# An antibody Fv against a FimD/PapC C-terminal domain

The starting design is an antibody Fv whose heavy chain (HC) and light chain (LC) both sit against the target, a FimD/PapC C-terminal domain-containing protein from Enterobacter asburiae.

Target: MLVTLKRPNCLPVPFGAIATSSDPVMSGIVDETGTVYLAGIGETAQISVKWGNGTGQQCRASITQQSANQTESPNGIRSVSELCQQD

Starting design: VH: QVQLQQSGPELVRPGVSVKISCKGSGYTFTDHDMHWVKQSHAESLEWIGVIDPEMGLINYNQKFKDKATMTVDISSSTAYLELARLTSEDSAIYYCARDARNRQYLEYWGQGTLVTVSS VL: DIVMTQTPKFLLVSAGDKVTITCKASQSIMSIVTWYQQKPGQSPKLLIYYASNRAAGVPDRFTGSGYGTDFTFTISTVQAEDLAVYFCQQLYDAPATFGGGTKVEIK

The predicted pose of the binder on its target:
Amino acid sequence: MLVTLKRPNCLPVPFGAIATSSDPVMSGIVDETGTVYLAGIGETAQISVKWGNGTGQQCRASITQQSANQTESPNGIRSVSELCQQD
Amino acid sequence: QVQLQQSGPELVRPGVSVKISCKGSGYTFTDHDMHWVKQSHAESLEWIGVIDPEMGLINYNQKFKDKATMTVDISSSTAYLELARLTSEDSAIYYCARDARNRQYLEYWGQGTLVTVSS
Amino acid sequence: DIVMTQTPKFLLVSAGDKVTITCKASQSIMSIVTWYQQKPGQSPKLLIYYASNRAAGVPDRFTGSGYGTDFTFTISTVQAEDLAVYFCQQLYDAPATFGGGTKVEIK
């Protein structure tokens, strides 16, 4: 799944941030568009994103069945845009 | 081809509000965020804020939080900037600018709207 | 807010000269710096994004470099049509902020 991550301040998650899922455990690097590829994640997942050790340098996103802007590529790869909430 | 067409110049008295439009064409309006920038003179650019027409997210520069209101009309592919209770300090050129789809830079700019506040 | 300190404020040069403009960010912004050109009576125009990438149609004489806090914009051989105000900008974090601009004039 391709996941595009946006922060509540209307900015994308920073280029080079590390995104991880917990079930299944997958990781990827956020590209210059705020997008990360996470293989094998299902219709619901929890994603932790980190680009530093400070509280303002991490966020969490949830993929749900209600994601309204999901698209599917010709290869069956789904794309979704999600809000990444800061702690 | 991408175009951002802004509404024409405004000459107004102090205390009035104005609403500036920015019509986007040549792209999918909801795929890109719209930014607004104030230019009060040749060497002074100030960011007003950004609005995401897809997710409904808005971020105002704190300096403009009580002055500016940004909205969009997706059906007409038009962004709006409303400036409240104008003073002479609000006299400036106001630009809309479209970002490059979450890439954190302003790729296309409107022609600018001159707002002149005169007593 | 991230402060972008742009120098110099003004340059008077001859055609064929090299122009160098610098921006210093008050904190690391990685490579998330953008350079714009604004010719008299025109809107700003994107020249360089992500510190070093030229936008489509931008001539090779315009280059940028830097990472972290210190960024450089260069016109290798300035031409008469390069008369403009040049701005750096960060949008690494909100609010986006601009440098104070550099007016380039050709004698």

Numbering is sequential along each chain and follows no antibody scheme. HC Asp33 and Asp52 form salt bridges with target Lys6. HC Val50, Leu57 and Asn59 lie along the target loop carrying Asn9 and Cys10, while the third HC loop covers target Pro12 and Thr33. The LC meets target Leu11, Phe15 and Glu32.

Nothing here is measured in a lab: structures and outcomes alike are computed. Each mutant is built from and compared with the incumbent, the best design so far.

## The second HC loop and target Cys10

Is a mutant with leucine in place of HC Asp52, phenylalanine in place of HC Glu54 and serine in place of LC Ala94 predicted to bind better or worse?

Neither; it is about the same. The HC gives up a salt bridge to target Lys6 and a hydrogen bond to Asn69. New packing, HC Leu52 against target Cys10 and LC Ser94 against target Asn9, may compensate. The starting design remains the incumbent.

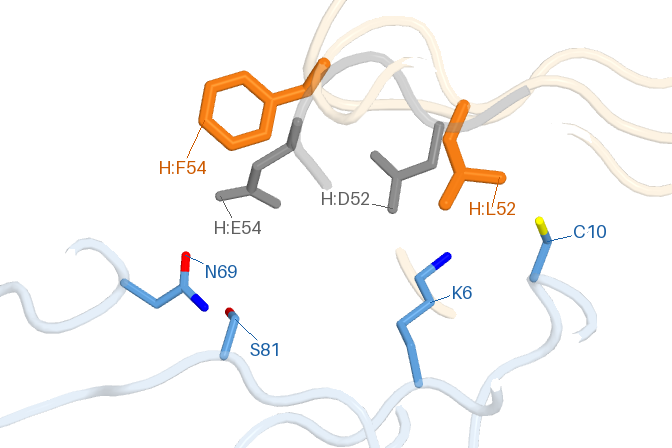
Leucine and phenylalanine replace HC Asp52 and Glu54 near target Lys6, Cys10 and Asn69, with old side chains gray, new ones orange and target residues blue. Dashes in these pictures mark polar contacts in a single prediction; the text counts only contacts that most of the models share.

Do arginine in place of HC Asp52, threonine in place of HC Leu57 and leucine in place of LC Asp93 weaken the modelled interaction?

Yes, greatly, and no reliable pose emerges. Arginine puts a positive charge where an acid paired with target Lys6, so repulsion is plausible, though the other swaps may contribute.

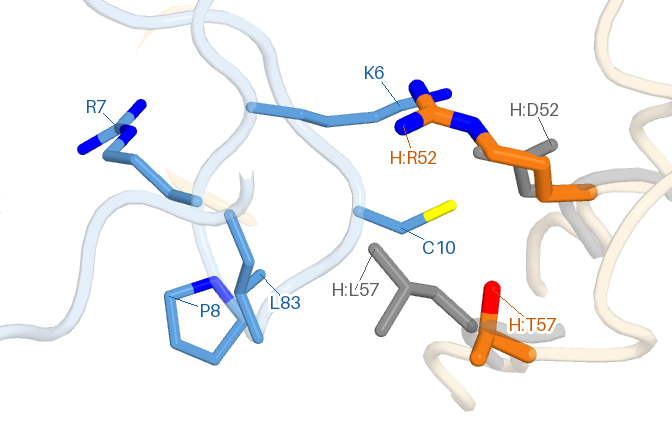
Threonine and arginine replace HC Leu57 and Asp52, overlaid on the incumbent's pose near target Lys6, Cys10 and Leu83.

Is arginine in place of HC Val50 expected to make the binder stickier?

No, far less sticky. Valine rests against target Cys10, where a long, charged side chain probably cannot fit. The mutant's placement is uncertain.

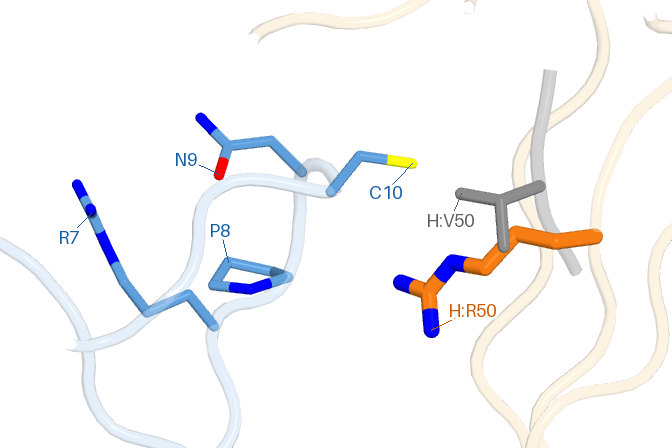
Arginine replaces HC Val50 beside target Arg7 through Cys10.

With methionine in place of HC Asp52, glutamate in place of HC Met55 and phenylalanine in place of LC Leu91, is predicted affinity lost or gained?

Much is lost. The swaps remove an acid paired with target Lys6 and alter side chains touching target Ser81, Glu82 and Leu11. No dependable pose shows which change matters.

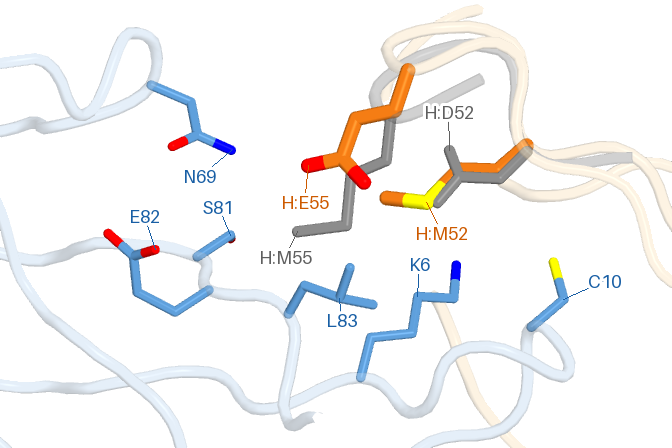
Glutamate and methionine replace HC Met55 and Asp52, overlaid on the incumbent's pose near target Lys6, Ser81 and Glu82.

How do lysine in place of HC Leu57, tyrosine in place of HC Asn102 and phenylalanine in place of LC Tyr92 alter modelled recognition?

Recognition worsens, and the pose is unresolved. Lysine may sit poorly where leucine touched target Lys6, Cys10 and Leu83, or tyrosine may crowd target Pro12.

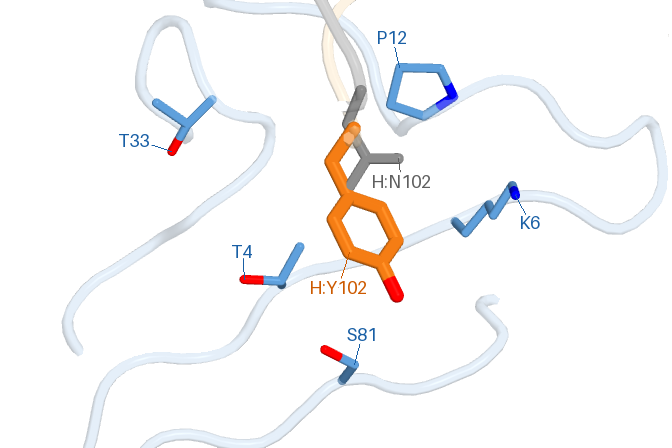
Tyrosine replaces HC Asn102 near target Thr4, Pro12 and Thr33.

With tyrosine in place of HC Leu57, do we lose predicted affinity?

Yes, it falls steeply. The binder has no trustworthy placement, suggesting that leucine's niche among target Lys6, Cys10 and Leu83 cannot take a broad ring.

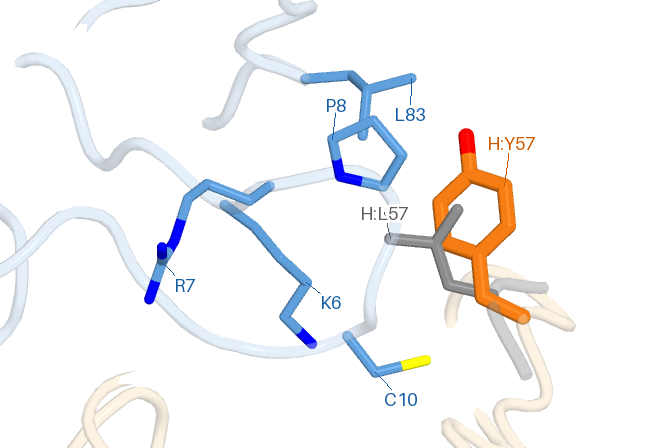
Tyrosine replaces HC Leu57 near target Lys6, Cys10 and Leu83.

## The HC loops around target Lys6

Is a mutant with proline in place of HC Asp33 predicted to bind better or worse?

About the same. Proline makes no lasting target contact, but HC Glu54 leaves target Asn69 to pair with Lys6 and hydrogen-bond to Ser81, perhaps making up for the lost salt bridge. The swap is not kept.

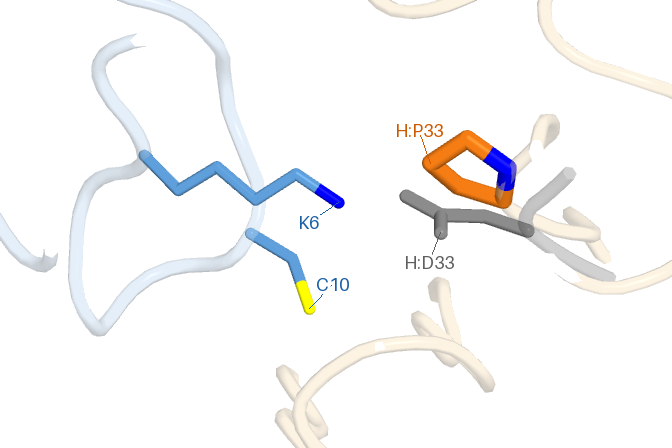
Proline replaces HC Asp33 near target Lys6 and Cys10.

Does proline in place of HC Asp33, joined by asparagine in place of LC Ser31 and leucine in place of LC Val33, weaken the computed interaction?

No, it is essentially unaffected. HC Glu54 again pairs with target Lys6, and neither LC position holds a target contact before or after.

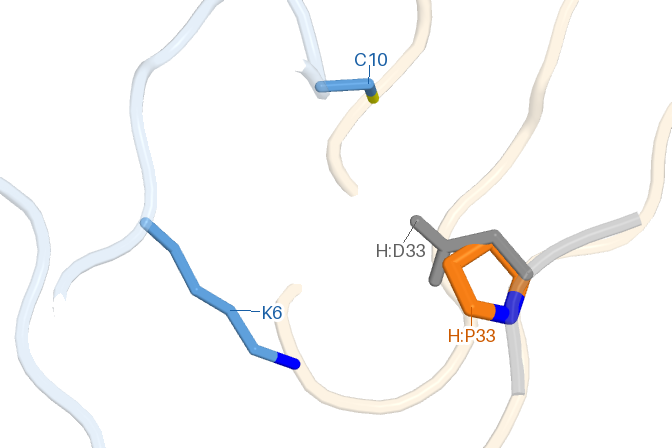
Target Lys6 and Cys10 appear with proline in place of HC Asp33.

Are glutamate in place of HC Ile51, lysine in place of HC Asn59 and aspartate in place of HC Asn102 expected to make the binder stickier?

No, less sticky, with no clear pose. Every swap adds a charge, possibly disturbing HC Asn59's hydrogen bond to the target Asn9 backbone or the packing at target Pro12.

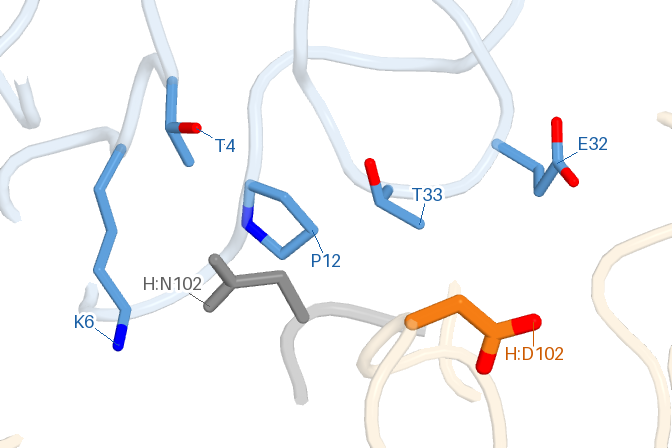
Aspartate replaces HC Asn102, overlaid on the incumbent's pose near target Pro12, Glu32 and Thr33.

With glutamate in place of HC Asp33, aspartate in place of HC Leu57 and serine in place of LC Asp93, does the mutant lose or gain predicted affinity?

It loses affinity. A carboxylate is a poor substitute for leucine against target Cys10 and Leu83, although the combined swaps and doubtful pose leave that explanation tentative.

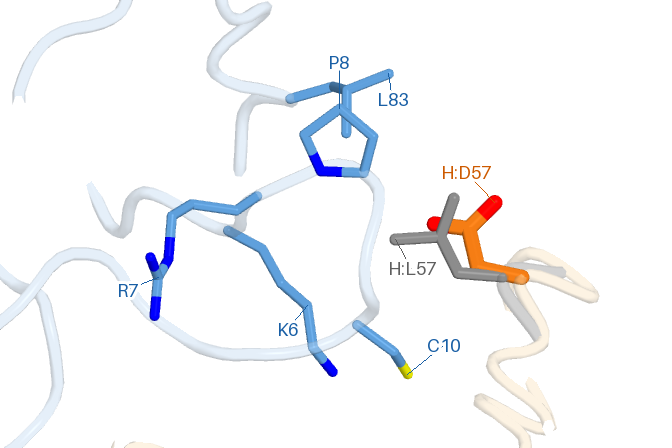
Aspartate replaces HC Leu57, overlaid on the incumbent's pose near target Lys6, Cys10 and Leu83.

How do arginine in place of HC Leu57 and histidines in place of HC Arg101 and Asn102 alter modelled recognition?

It worsens sharply, and the binder cannot be placed reliably. Lost leucine packing is again a candidate, alongside changes beside target Thr33 and Pro12.

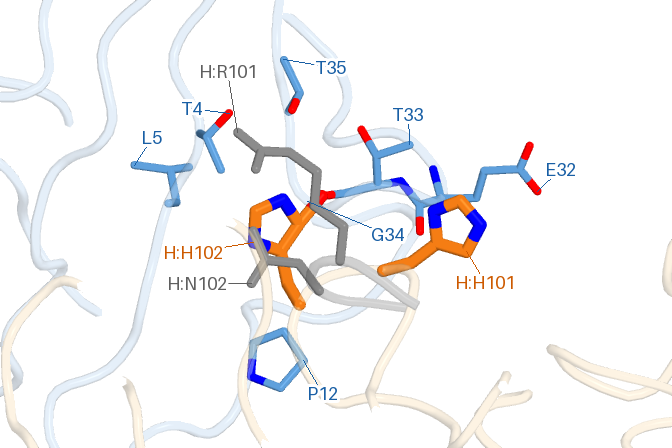
Histidines replace HC Arg101 and Asn102 near target Pro12, Glu32 and Thr33.

With glutamate in place of HC Asp33, isoleucine in place of HC Glu54 and tyrosine in place of LC Met30, do we lose predicted affinity?

No, it holds. HC Glu33 preserves the salt bridge with target Lys6. The hydrogen bond to target Asn69 and methionine's packing against target Phe15 disappear, perhaps offset by LC Tyr92 settling onto target Pro14. The starting design is still the incumbent.

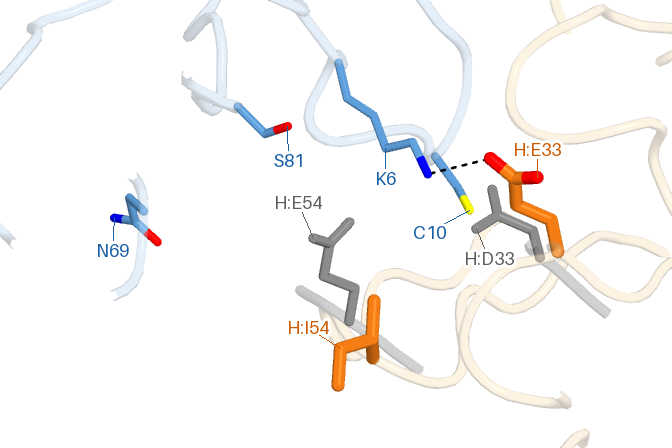
Glutamate and isoleucine replace HC Asp33 and Glu54 near target Lys6 and Asn69.

Is a mutant with asparagine in place of HC Asp33 predicted to bind better or worse?

Better, and it becomes the incumbent. The salt bridge with target Lys6 gives way to a hydrogen bond with the Cys10 backbone; unlike a carboxylate, an amide can donate such bonds. HC Glu54 turns to target Lys6 and Ser81, but it also does so in the proline mutants without benefit, so the backbone bond is the likelier cause.

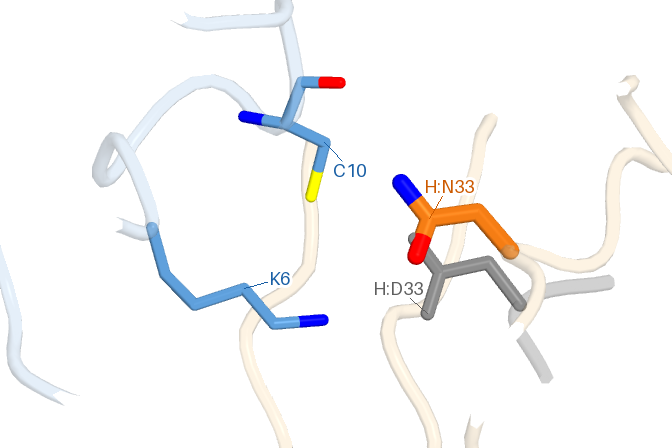
Asparagine replaces HC Asp33 beside target Lys6 and Cys10.

## The target loop and its flanks

Do arginine in place of HC Asn33, tyrosine in place of HC Arg103 and lysine in place of LC Leu91 weaken the modelled interaction?

Yes, severely. HC Arg33 loses the backbone bond and brings like charge close to target Lys6, while LC Lys91 only grazes target Leu11. HC Tyr103 lies along target Cys10 through Pro12 but forfeits arginine's salt bridge with target Glu32. The losses apparently outweigh the new packing.

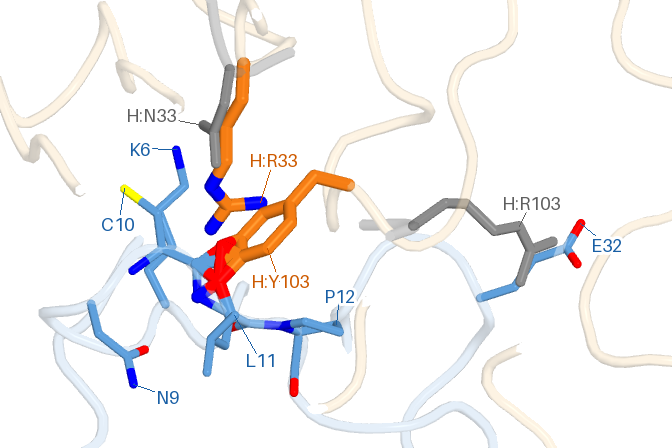
Tyrosine and arginine replace HC Arg103 and Asn33 near target Lys6, Cys10, Leu11 and Glu32.

Are proline in place of HC Asp52, aspartate in place of HC Glu54 and phenylalanine in place of LC Leu91 expected to make the binder stickier?

No, much less sticky, with no settled pose. One acid paired with target Lys6 is removed and the other shortened. Proline may also distort its loop, and phenylalanine may crowd target Leu11.

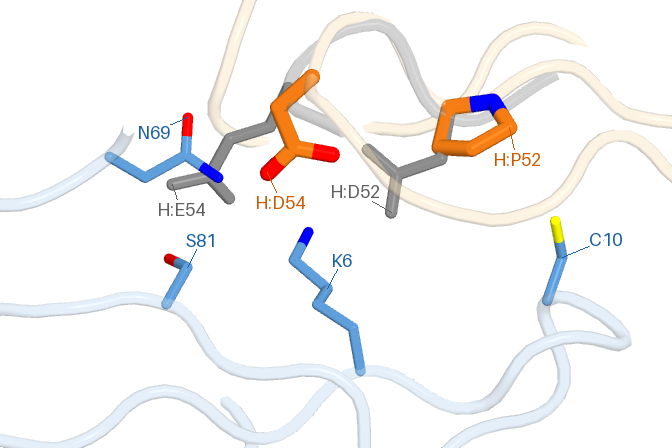
Proline and aspartate replace HC Asp52 and Glu54, overlaid on the incumbent's pose near target Lys6 and Ser81.

Does a mutant with histidine in place of HC Leu57 lose or gain predicted affinity?

It loses a great deal. In the incumbent, leucine touches target Pro8 and Leu83. Histidine keeps Pro8 and hydrogen-bonds to its backbone, but the binder shifts and loses contacts along target Ser81 through Leu83. As with tyrosine, a ring seems to fit badly here.

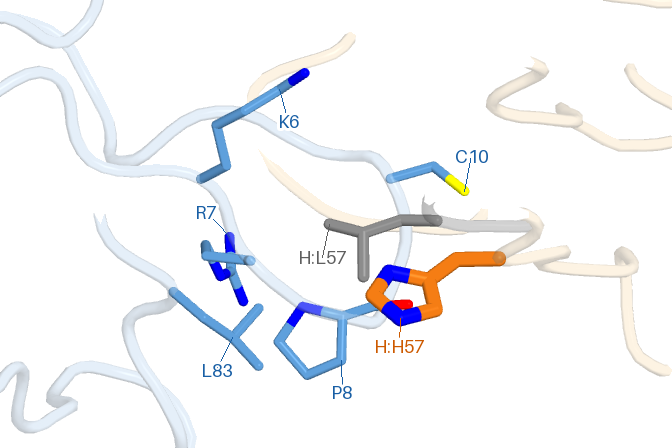
Histidine replaces HC Leu57 near target Pro8 and Leu83.

How do tyrosine in place of HC Val50, leucine in place of HC Ile58 and glutamine in place of HC Asn59 alter modelled recognition?

It becomes far worse, leaving the pose in doubt. Larger side chains probably crowd target Asn9 and Cys10, consistent with the result for arginine at HC position 50.

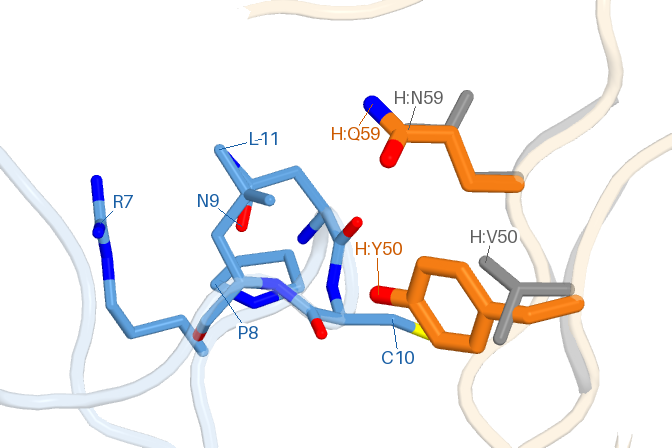
Tyrosine and glutamine replace HC Val50 and Asn59, overlaid on the incumbent's pose near target Asn9 and Cys10.

With lysine in place of HC Glu54, serine in place of HC Gln104 and isoleucine in place of HC Leu106, do we lose predicted affinity?

No, we gain it, and this mutant becomes the incumbent. The new side chains' contacts do not explain why: lysine gives up the bonds to target Lys6 and Ser81, serine only brushes target Pro12 where glutamine packed, and isoleucine makes no lasting contact. The benefit may come from a shifted pose, in which HC Asn33 also hydrogen-bonds to target Lys6, HC Arg103 meets target Thr33 and LC Met30 reaches target Gly16.

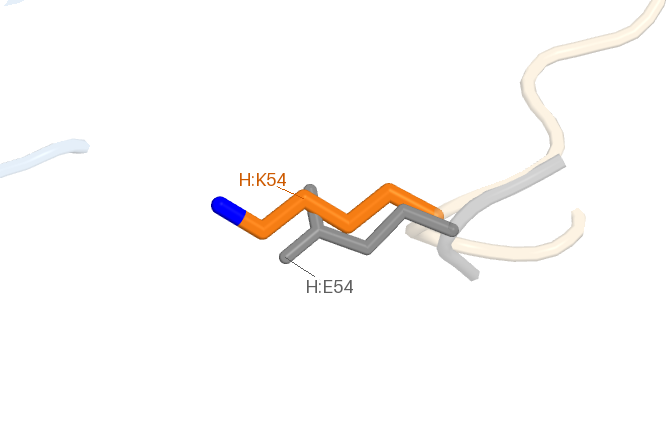
Lysine replaces HC Glu54, with the old binder overlaid on the new pose and no target residue near enough to draw.

## The whole interface

This last incumbent is the best design, predicted to bind far better than the start, with a moderately confident interface. It carries HC Asn33, Lys54, Ser104 and Ile106, and an unchanged LC.

Final design: VH: QVQLQQSGPELVRPGVSVKISCKGSGYTFTDHNMHWVKQSHAESLEWIGVIDPKMGLINYNQKFKDKATMTVDISSSTAYLELARLTSEDSAIYYCARDARNRSYIEYWGQGTLVTVSS VL: DIVMTQTPKFLLVSAGDKVTITCKASQSIMSIVTWYQQKPGQSPKLLIYYASNRAAGVPDRFTGSGYGTDFTFTISTVQAEDLAVYFCQQLYDAPATFGGGTKVEIK

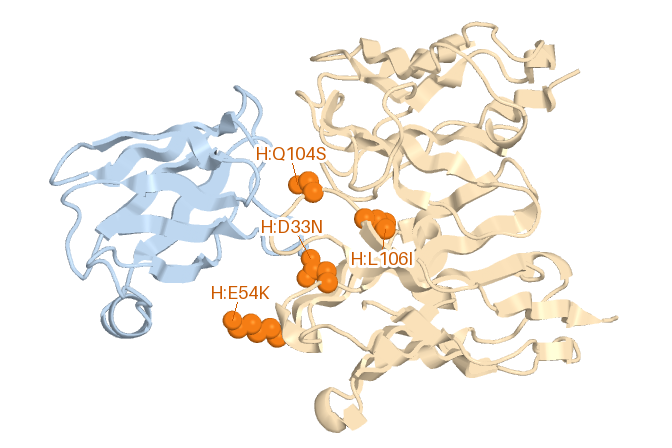
The final complex shows the target in pale blue, the binder in pale orange and side chains that differ from the start as orange spheres.

The predictions favor a close fit to the target stretch from Lys6 to Leu11. At HC position 33 they prefer asparagine, which bonds to both target Lys6 and the Cys10 backbone. HC Asp52 supplies the remaining salt bridge to Lys6; a mutant with leucine there breaks even, while those with arginine, methionine or proline fare badly, all alongside other swaps. HC position 54 needs no acid.

They also favor modest aliphatic side chains: HC Val50 on target Cys10, HC Leu57 on target Pro8 and, less certainly, LC Leu91 on target Leu11. Around these, HC Asn102 and Arg103 cover target Thr33, LC Tyr50 and Tyr92 hydrogen-bond to target Glu32 and Trp51 respectively, and LC Asp93 pairs with target Arg7, though no mutant isolates their value.

The predictions argue most clearly against bulk at HC position 50 and rings at HC position 57. Combined swaps also warn against polar or charged residues at HC position 57, and against arginine facing target Lys6 from HC position 33 or 52.